User: What chemical problem does this site pose for a binder?

Expert: The target, a DUF493 domain-containing protein from Bacteroidota, presents a helix beside a strand, with hydrophobic side chains lying among charged ones. A binder has to cover the greasy surface while accommodating the charges. Every structure and outcome here is a computational estimate, not a measurement.

User: The binder is a nanobody, numbered sequentially along its chain, as is the target.

Target: MKQDFEGLRKKLYKISFPDLYLFKFIVKSDVKKIAQIEALFNSDNAQIRLTESSKGTFVSISVKEIMLSSDEIINIYIQSSKIEGVIAL

Starting nanobody: QVQLQESGGGLVQAGGSLRLSCAASGTNVDLITSGWYRQAPGKEREFVATILVNGSTFYADSVKGRFTISRDNAKNTVYLQMNSLKPEDTAVYYCAVTDIDNPDEEYWGQGTQVTVSS

The first step is T to V at position 33, in CDR1. What happens?

Expert: Binder T33 rests on target A35 and hydrogen-bonds to target E38. The mutation is predicted to be deleterious, so the starting sequence remains the working design. No reliable pose emerges, perhaps because valine lacks the hydroxyl for that bond.

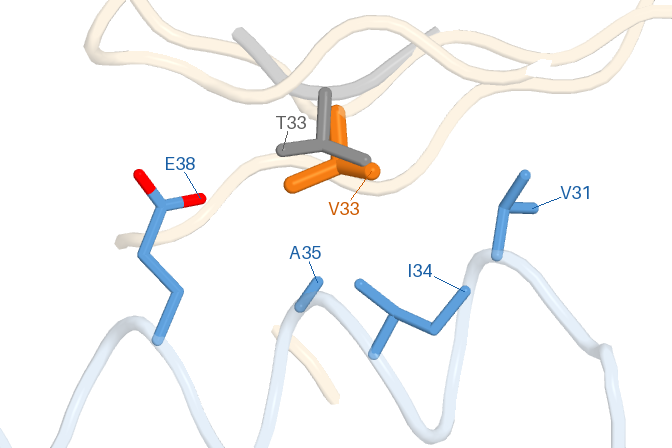
T to V at position 33 near target V31, I34, A35 and E38, with the old side chain gray, the new one orange and target residues blue. In every panel, a dashed line is a polar contact in that particular model; the text follows the consensus of the predictions, so the two can differ.

User: What about L to T at position 31?

Expert: This CDR1 leucine has no consistent contact with the target. The result is a predicted gain, and T31 joins the working design. Threonine makes no steady contact either, so the contacts leave the gain unexplained.

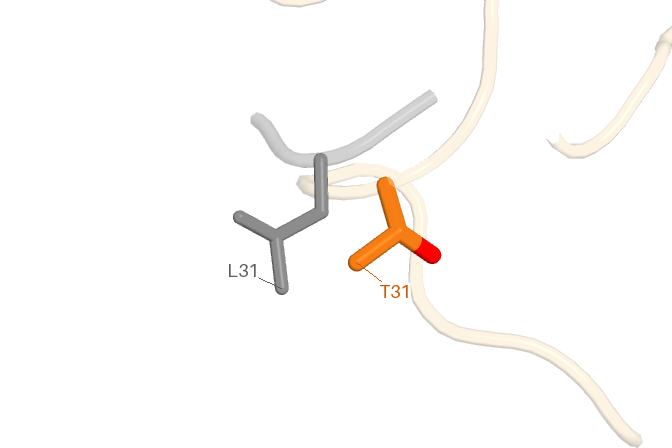
L to T at position 31, with no target residue close enough to draw.

User: And T to V at position 33 on this background?

Expert: T33 again starts out against target A35 and bonded to E38. This time the mutation is predicted to be neutral, and threonine stays. Valine packs against target V31, I34 and A35, which may offset the missing bond. Its effect appears to depend on context.

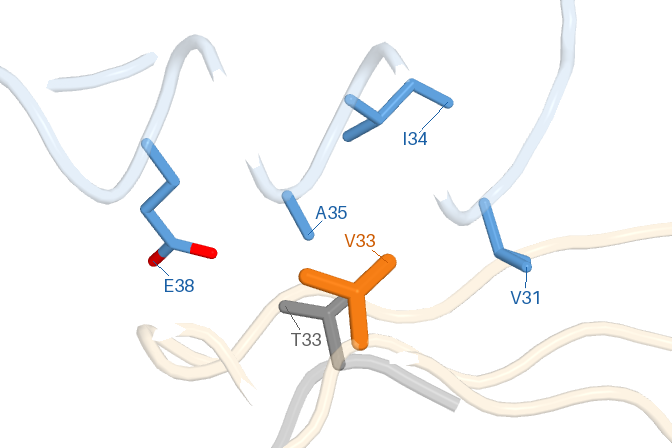
T to V at position 33 beside target V31, I34, A35 and E38.

User: How about V to R at position 53, F to Y at 58 and I to V at 100?

Expert: In CDR2, V53 bonds through its backbone to target E38, and binder F58 lies on target L50, T51, E52 and V59. In CDR3, I100 touches target A35 and E38. Together the mutations are expected to enhance affinity, and all are kept. R53 preserves the backbone bond, Y58 gives up T51 but bonds to the backbone of the target's own F58, and V100 also reaches target A39. The added contacts may help, but no single mutation can be credited.

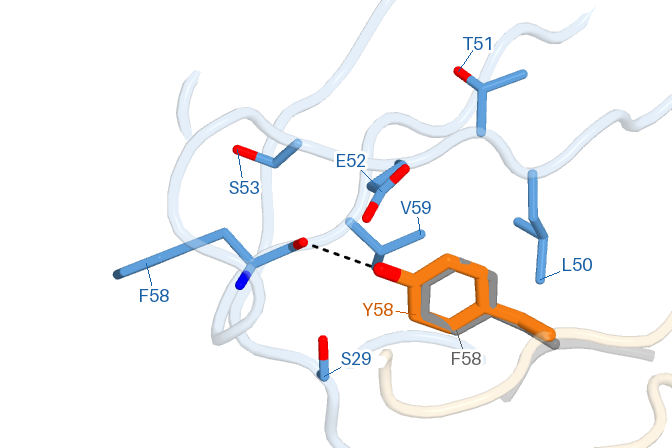
F to Y at position 58 with target L50, T51, E52, F58 and V59.

User: What comes of G to Y at position 35, T to I at 50 and P to N at 103?

Expert: G35 grazes target V31, and T50 grazes target V31, I34 and L50. P103, in CDR3, packs against target Q36 and A39, with a backbone bond to Q36. The predicted loss is large, and the set is dropped. No dependable pose is found; crowding near target V31 is one possible cause.

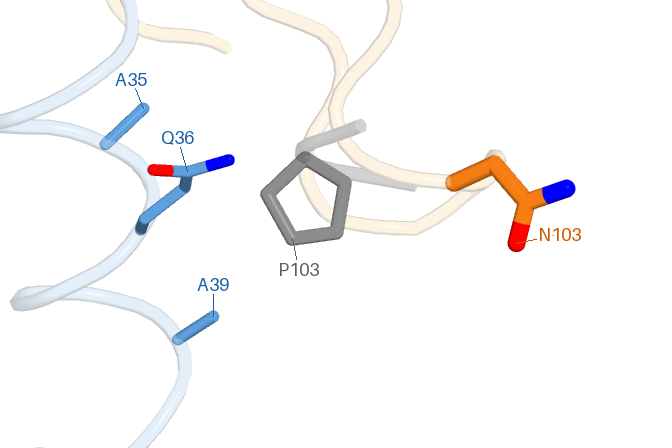
P to N at position 103, overlaid on the earlier pose, near target A35, Q36 and A39.

User: Take L to M at position 52, Y to I at 58 and E to L at 106.

Expert: L52, in CDR2, contacts target I34, E38 and L50. Y58 covers target L50, E52 and V59 and makes its backbone bond. E106, in CDR3, touches target K32 and sits near the like-charged D30. The combination is predicted to be strongly deleterious and is discarded. M52 adds target I48, I58 adds I34 but loses the bond, and L106 shifts to V31. Binder S56 also loses a bond to target I48's backbone. The contacts identify no clear culprit.

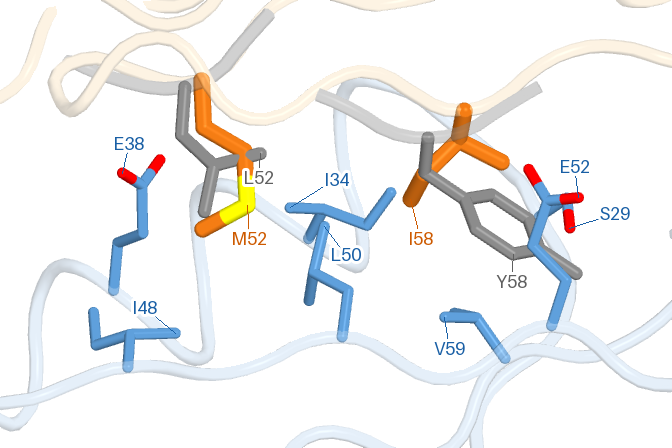
Y to I at position 58 and L to M at 52, with target I34, E38, I48, L50, E52 and V59.

User: What does T to R at position 98 do?

Expert: This CDR3 threonine sits against target K32 and A35. Arginine is expected to reduce affinity sharply, so threonine stays. The pose becomes uncertain, plausibly because a long cation fits poorly beside the target's lysine.

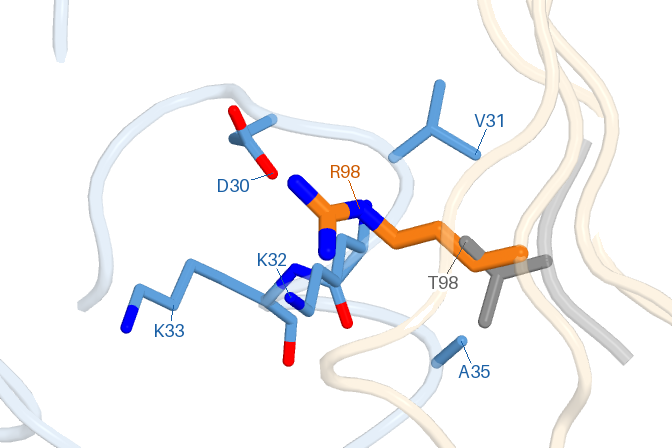
T to R at position 98, overlaid on the earlier pose, near target V31, K32 and A35.

User: And S to N at position 34 with P to N at 103?

Expert: S34, in CDR1, only brushes target V31, while P103 holds target Q36 and A39. The pair brings a large predicted loss and is set aside. N34 still just brushes V31, and N103 has no lasting contact. Losing proline's packing and rigidity may matter, though its effect is not isolated.

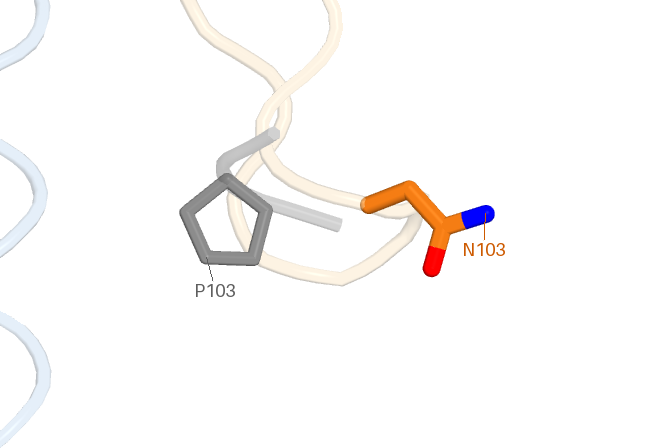
P to N at position 103, with the old binder overlaid on the new pose and no target residue near enough to draw.

User: What about T to S at position 50 with Y to N at 58?

Expert: T50 lightly touches target V31, I34 and L50, and Y58 spans target L50, E52 and V59. These mutations are predicted to be strongly deleterious, and neither is kept. S50 slips off V31, while N58 retains only L50 and loses tyrosine's backbone bond. The smaller polar residues probably cover the hydrophobic surface too poorly.

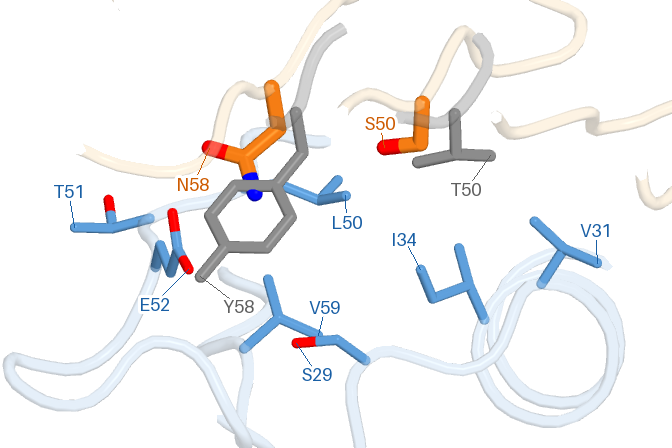
Y to N at position 58 and T to S at 50, with target V31, I34, L50, E52 and V59.

User: How does L to F at position 52 fare?

Expert: L52 lies between target I34 and E38 on the helix and L50 on the strand. A large loss is predicted, so leucine remains. No convincing pose forms, suggesting that a rigid ring is too bulky there.

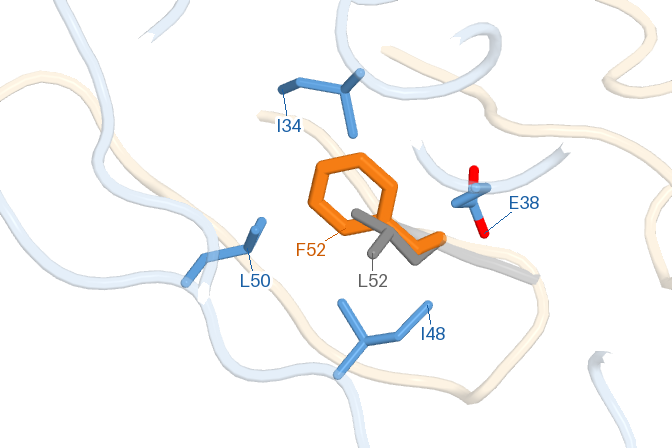
L to F at position 52, overlaid on the earlier pose, among target I34, E38, I48 and L50.

User: And N to H at position 54?

Expert: This CDR2 asparagine skims target E38 and I48. Histidine is predicted to be neutral and is not adopted. It packs against I48 and bonds to its backbone, but these added contacts apparently bring no net benefit.

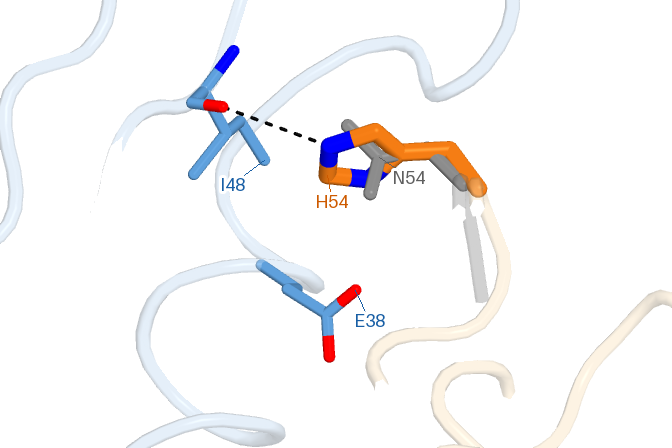
N to H at position 54 beside target E38 and I48.

User: What happens with T to W at position 33?

Expert: T33 hydrogen-bonds to target E38. Tryptophan is expected to reduce affinity greatly and is rejected. The model cannot settle on a pose, probably because the indole crowds the target helix.

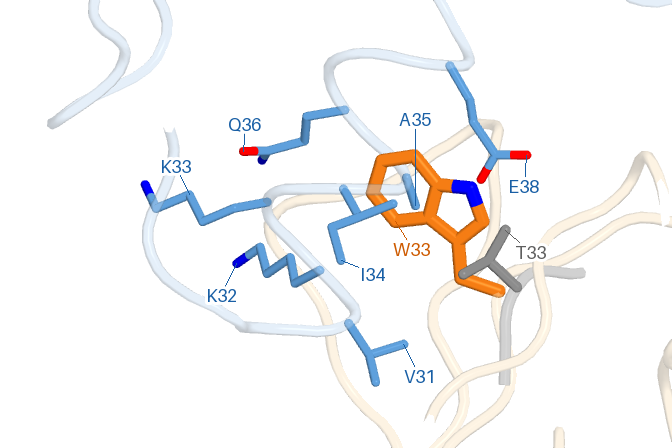
T to W at position 33, overlaid on the earlier pose, near target V31, I34, A35 and E38.

User: What about T to V at position 98?

Expert: T98 contacts target K32 and A35. The mutation is predicted to be beneficial and enters the working design. Valine keeps both contacts and adds target V31, so a methyl seems to suit this spot better than a hydroxyl. Elsewhere, binder R53 gains a salt bridge to target E38, and P103 loses its backbone bond.

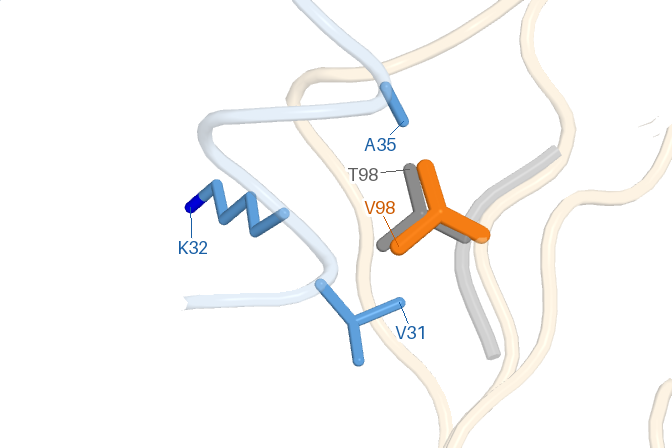
T to V at position 98 against target V31, K32 and A35.

User: And L to Y at position 52?

Expert: L52 packs against target I34, E38 and L50. Tyrosine gives a large predicted loss and is dropped. As with phenylalanine, no trustworthy pose results, which again points to limited room for a ring.

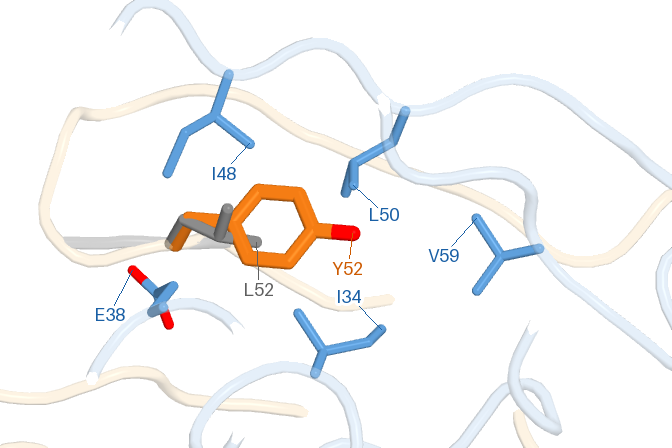
L to Y at position 52, overlaid on the earlier pose, among target I34, E38, I48 and L50.

User: How about T to S at position 33 with V to I at 98?

Expert: T33 touches target A35 and bonds to E38, while V98 meets target V31, K32 and A35. The pair is expected to reduce affinity, so the working design stands. S33 keeps the bond but loses A35, and I98 gains no new partner. Either the missing methyl or the added one could be responsible.

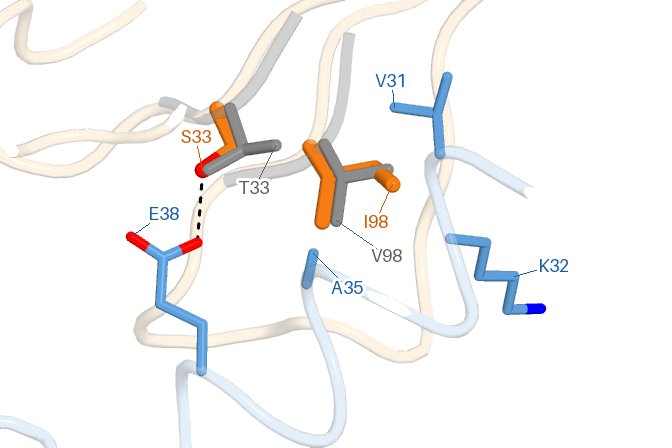
V to I at position 98 and T to S at 33, with target V31, K32, A35 and E38.

User: What does N to R at position 54 do?

Expert: N54 makes only glancing contact with target I48. Arginine is predicted to be neutral, and asparagine stays. R54 packs against target S43 and D44 and bonds to the backbones of S43 and A46. Binder R53 meanwhile loses its salt bridge to target E38, so the changes may cancel.

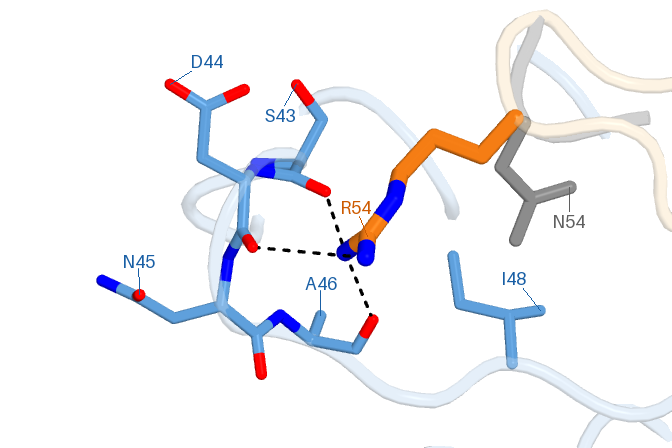
N to R at position 54 near target S43, D44, A46 and I48.

User: Take L to I at position 52 with Y to I at 58.

Expert: L52 contacts target I34, E38 and L50. Y58 lies across target L50, T51, E52 and V59, with its bond to the target backbone. The result is a predicted gain, and both are kept. I52 trades I34 for I48, while binder T50 takes up target I34. I58 retains tyrosine's packing partners without the bond. The branched side chains may fit better together. Since I58 also featured in the heavy predicted loss with M52 and L106, its companions seem to matter.

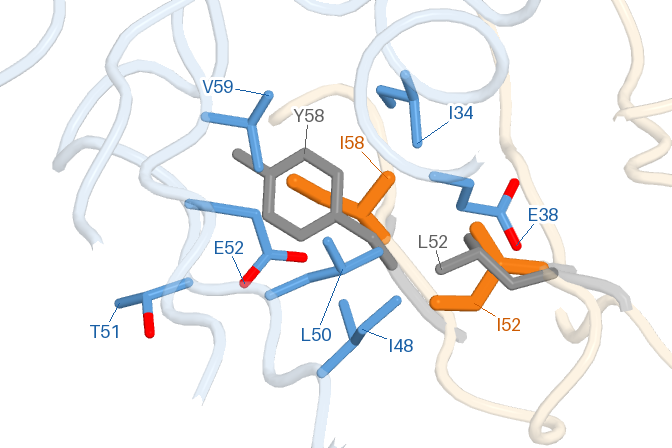
Y to I at position 58 and L to I at 52, with target I34, E38, I48, L50, E52 and V59.

User: And G to Y at position 35?

Expert: G35 just grazes target V31. Tyrosine is predicted to be strongly deleterious, so glycine stays. No reliable pose is found, likely because V31 needs the space glycine leaves. This mutation could by itself account for the earlier loss alongside I50 and N103.

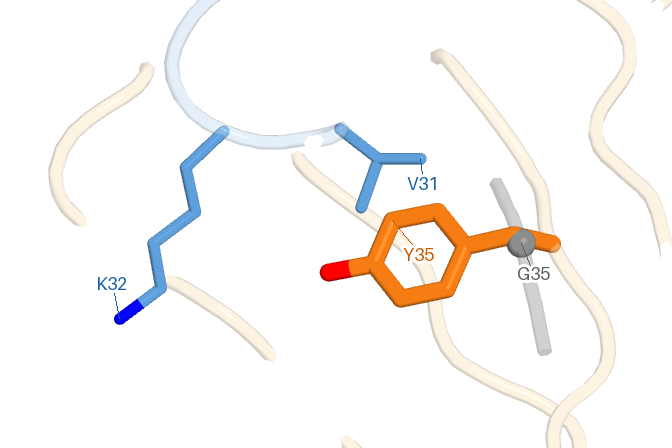
G to Y at position 35, overlaid on the earlier pose, near target V31 and K32.

User: Which design comes out best?

Expert: The one carrying T31, I52, R53, I58, V98 and V100, with a large predicted gain over the start and a confidently modelled interface.

Its sequence: QVQLQESGGGLVQAGGSLRLSCAASGTNVDTITSGWYRQAPGKEREFVATIIRNGSTIYADSVKGRFTISRDNAKNTVYLQMNSLKPEDTAVYYCAVVDVDNPDEEYWGQGTQVTVSS

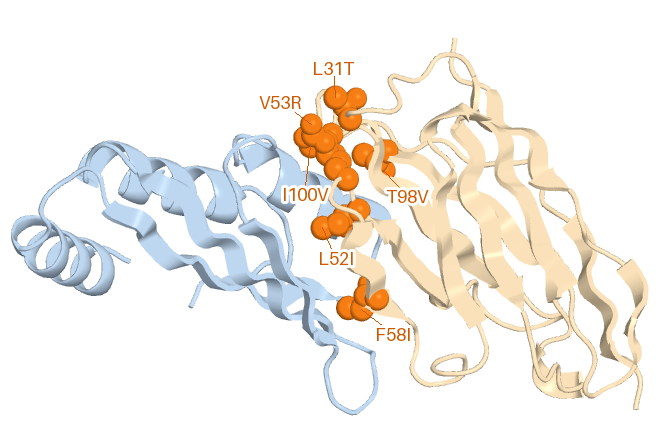
The whole final complex, with the target pale blue, the binder pale orange and side chains differing from the start as orange spheres.

User: What does this target want from a binder?

Expert: The predictions favor compact, branched hydrophobic side chains: binder I52 and I58 over the target strand around L50, and V98 and V100 along the helix from V31 to A39. They retain T33, which both packs against target A35 and bonds to E38, and P103 against Q36 and A39.

Polar contacts complete the modelled interface: binder Y37 to target V31's backbone, R53's backbone to target E38, D104 to target Q36, and K64's salt bridge to target E52. Binder position 54 tolerates histidine or arginine without predicted benefit.

The predictions disfavor large rings at binder positions 33, 35 and 52, and arginine at 98. Asparagine at 58 or 103 also looks risky, though it appears only in combinations. Close fit seems to count for more than added bulk.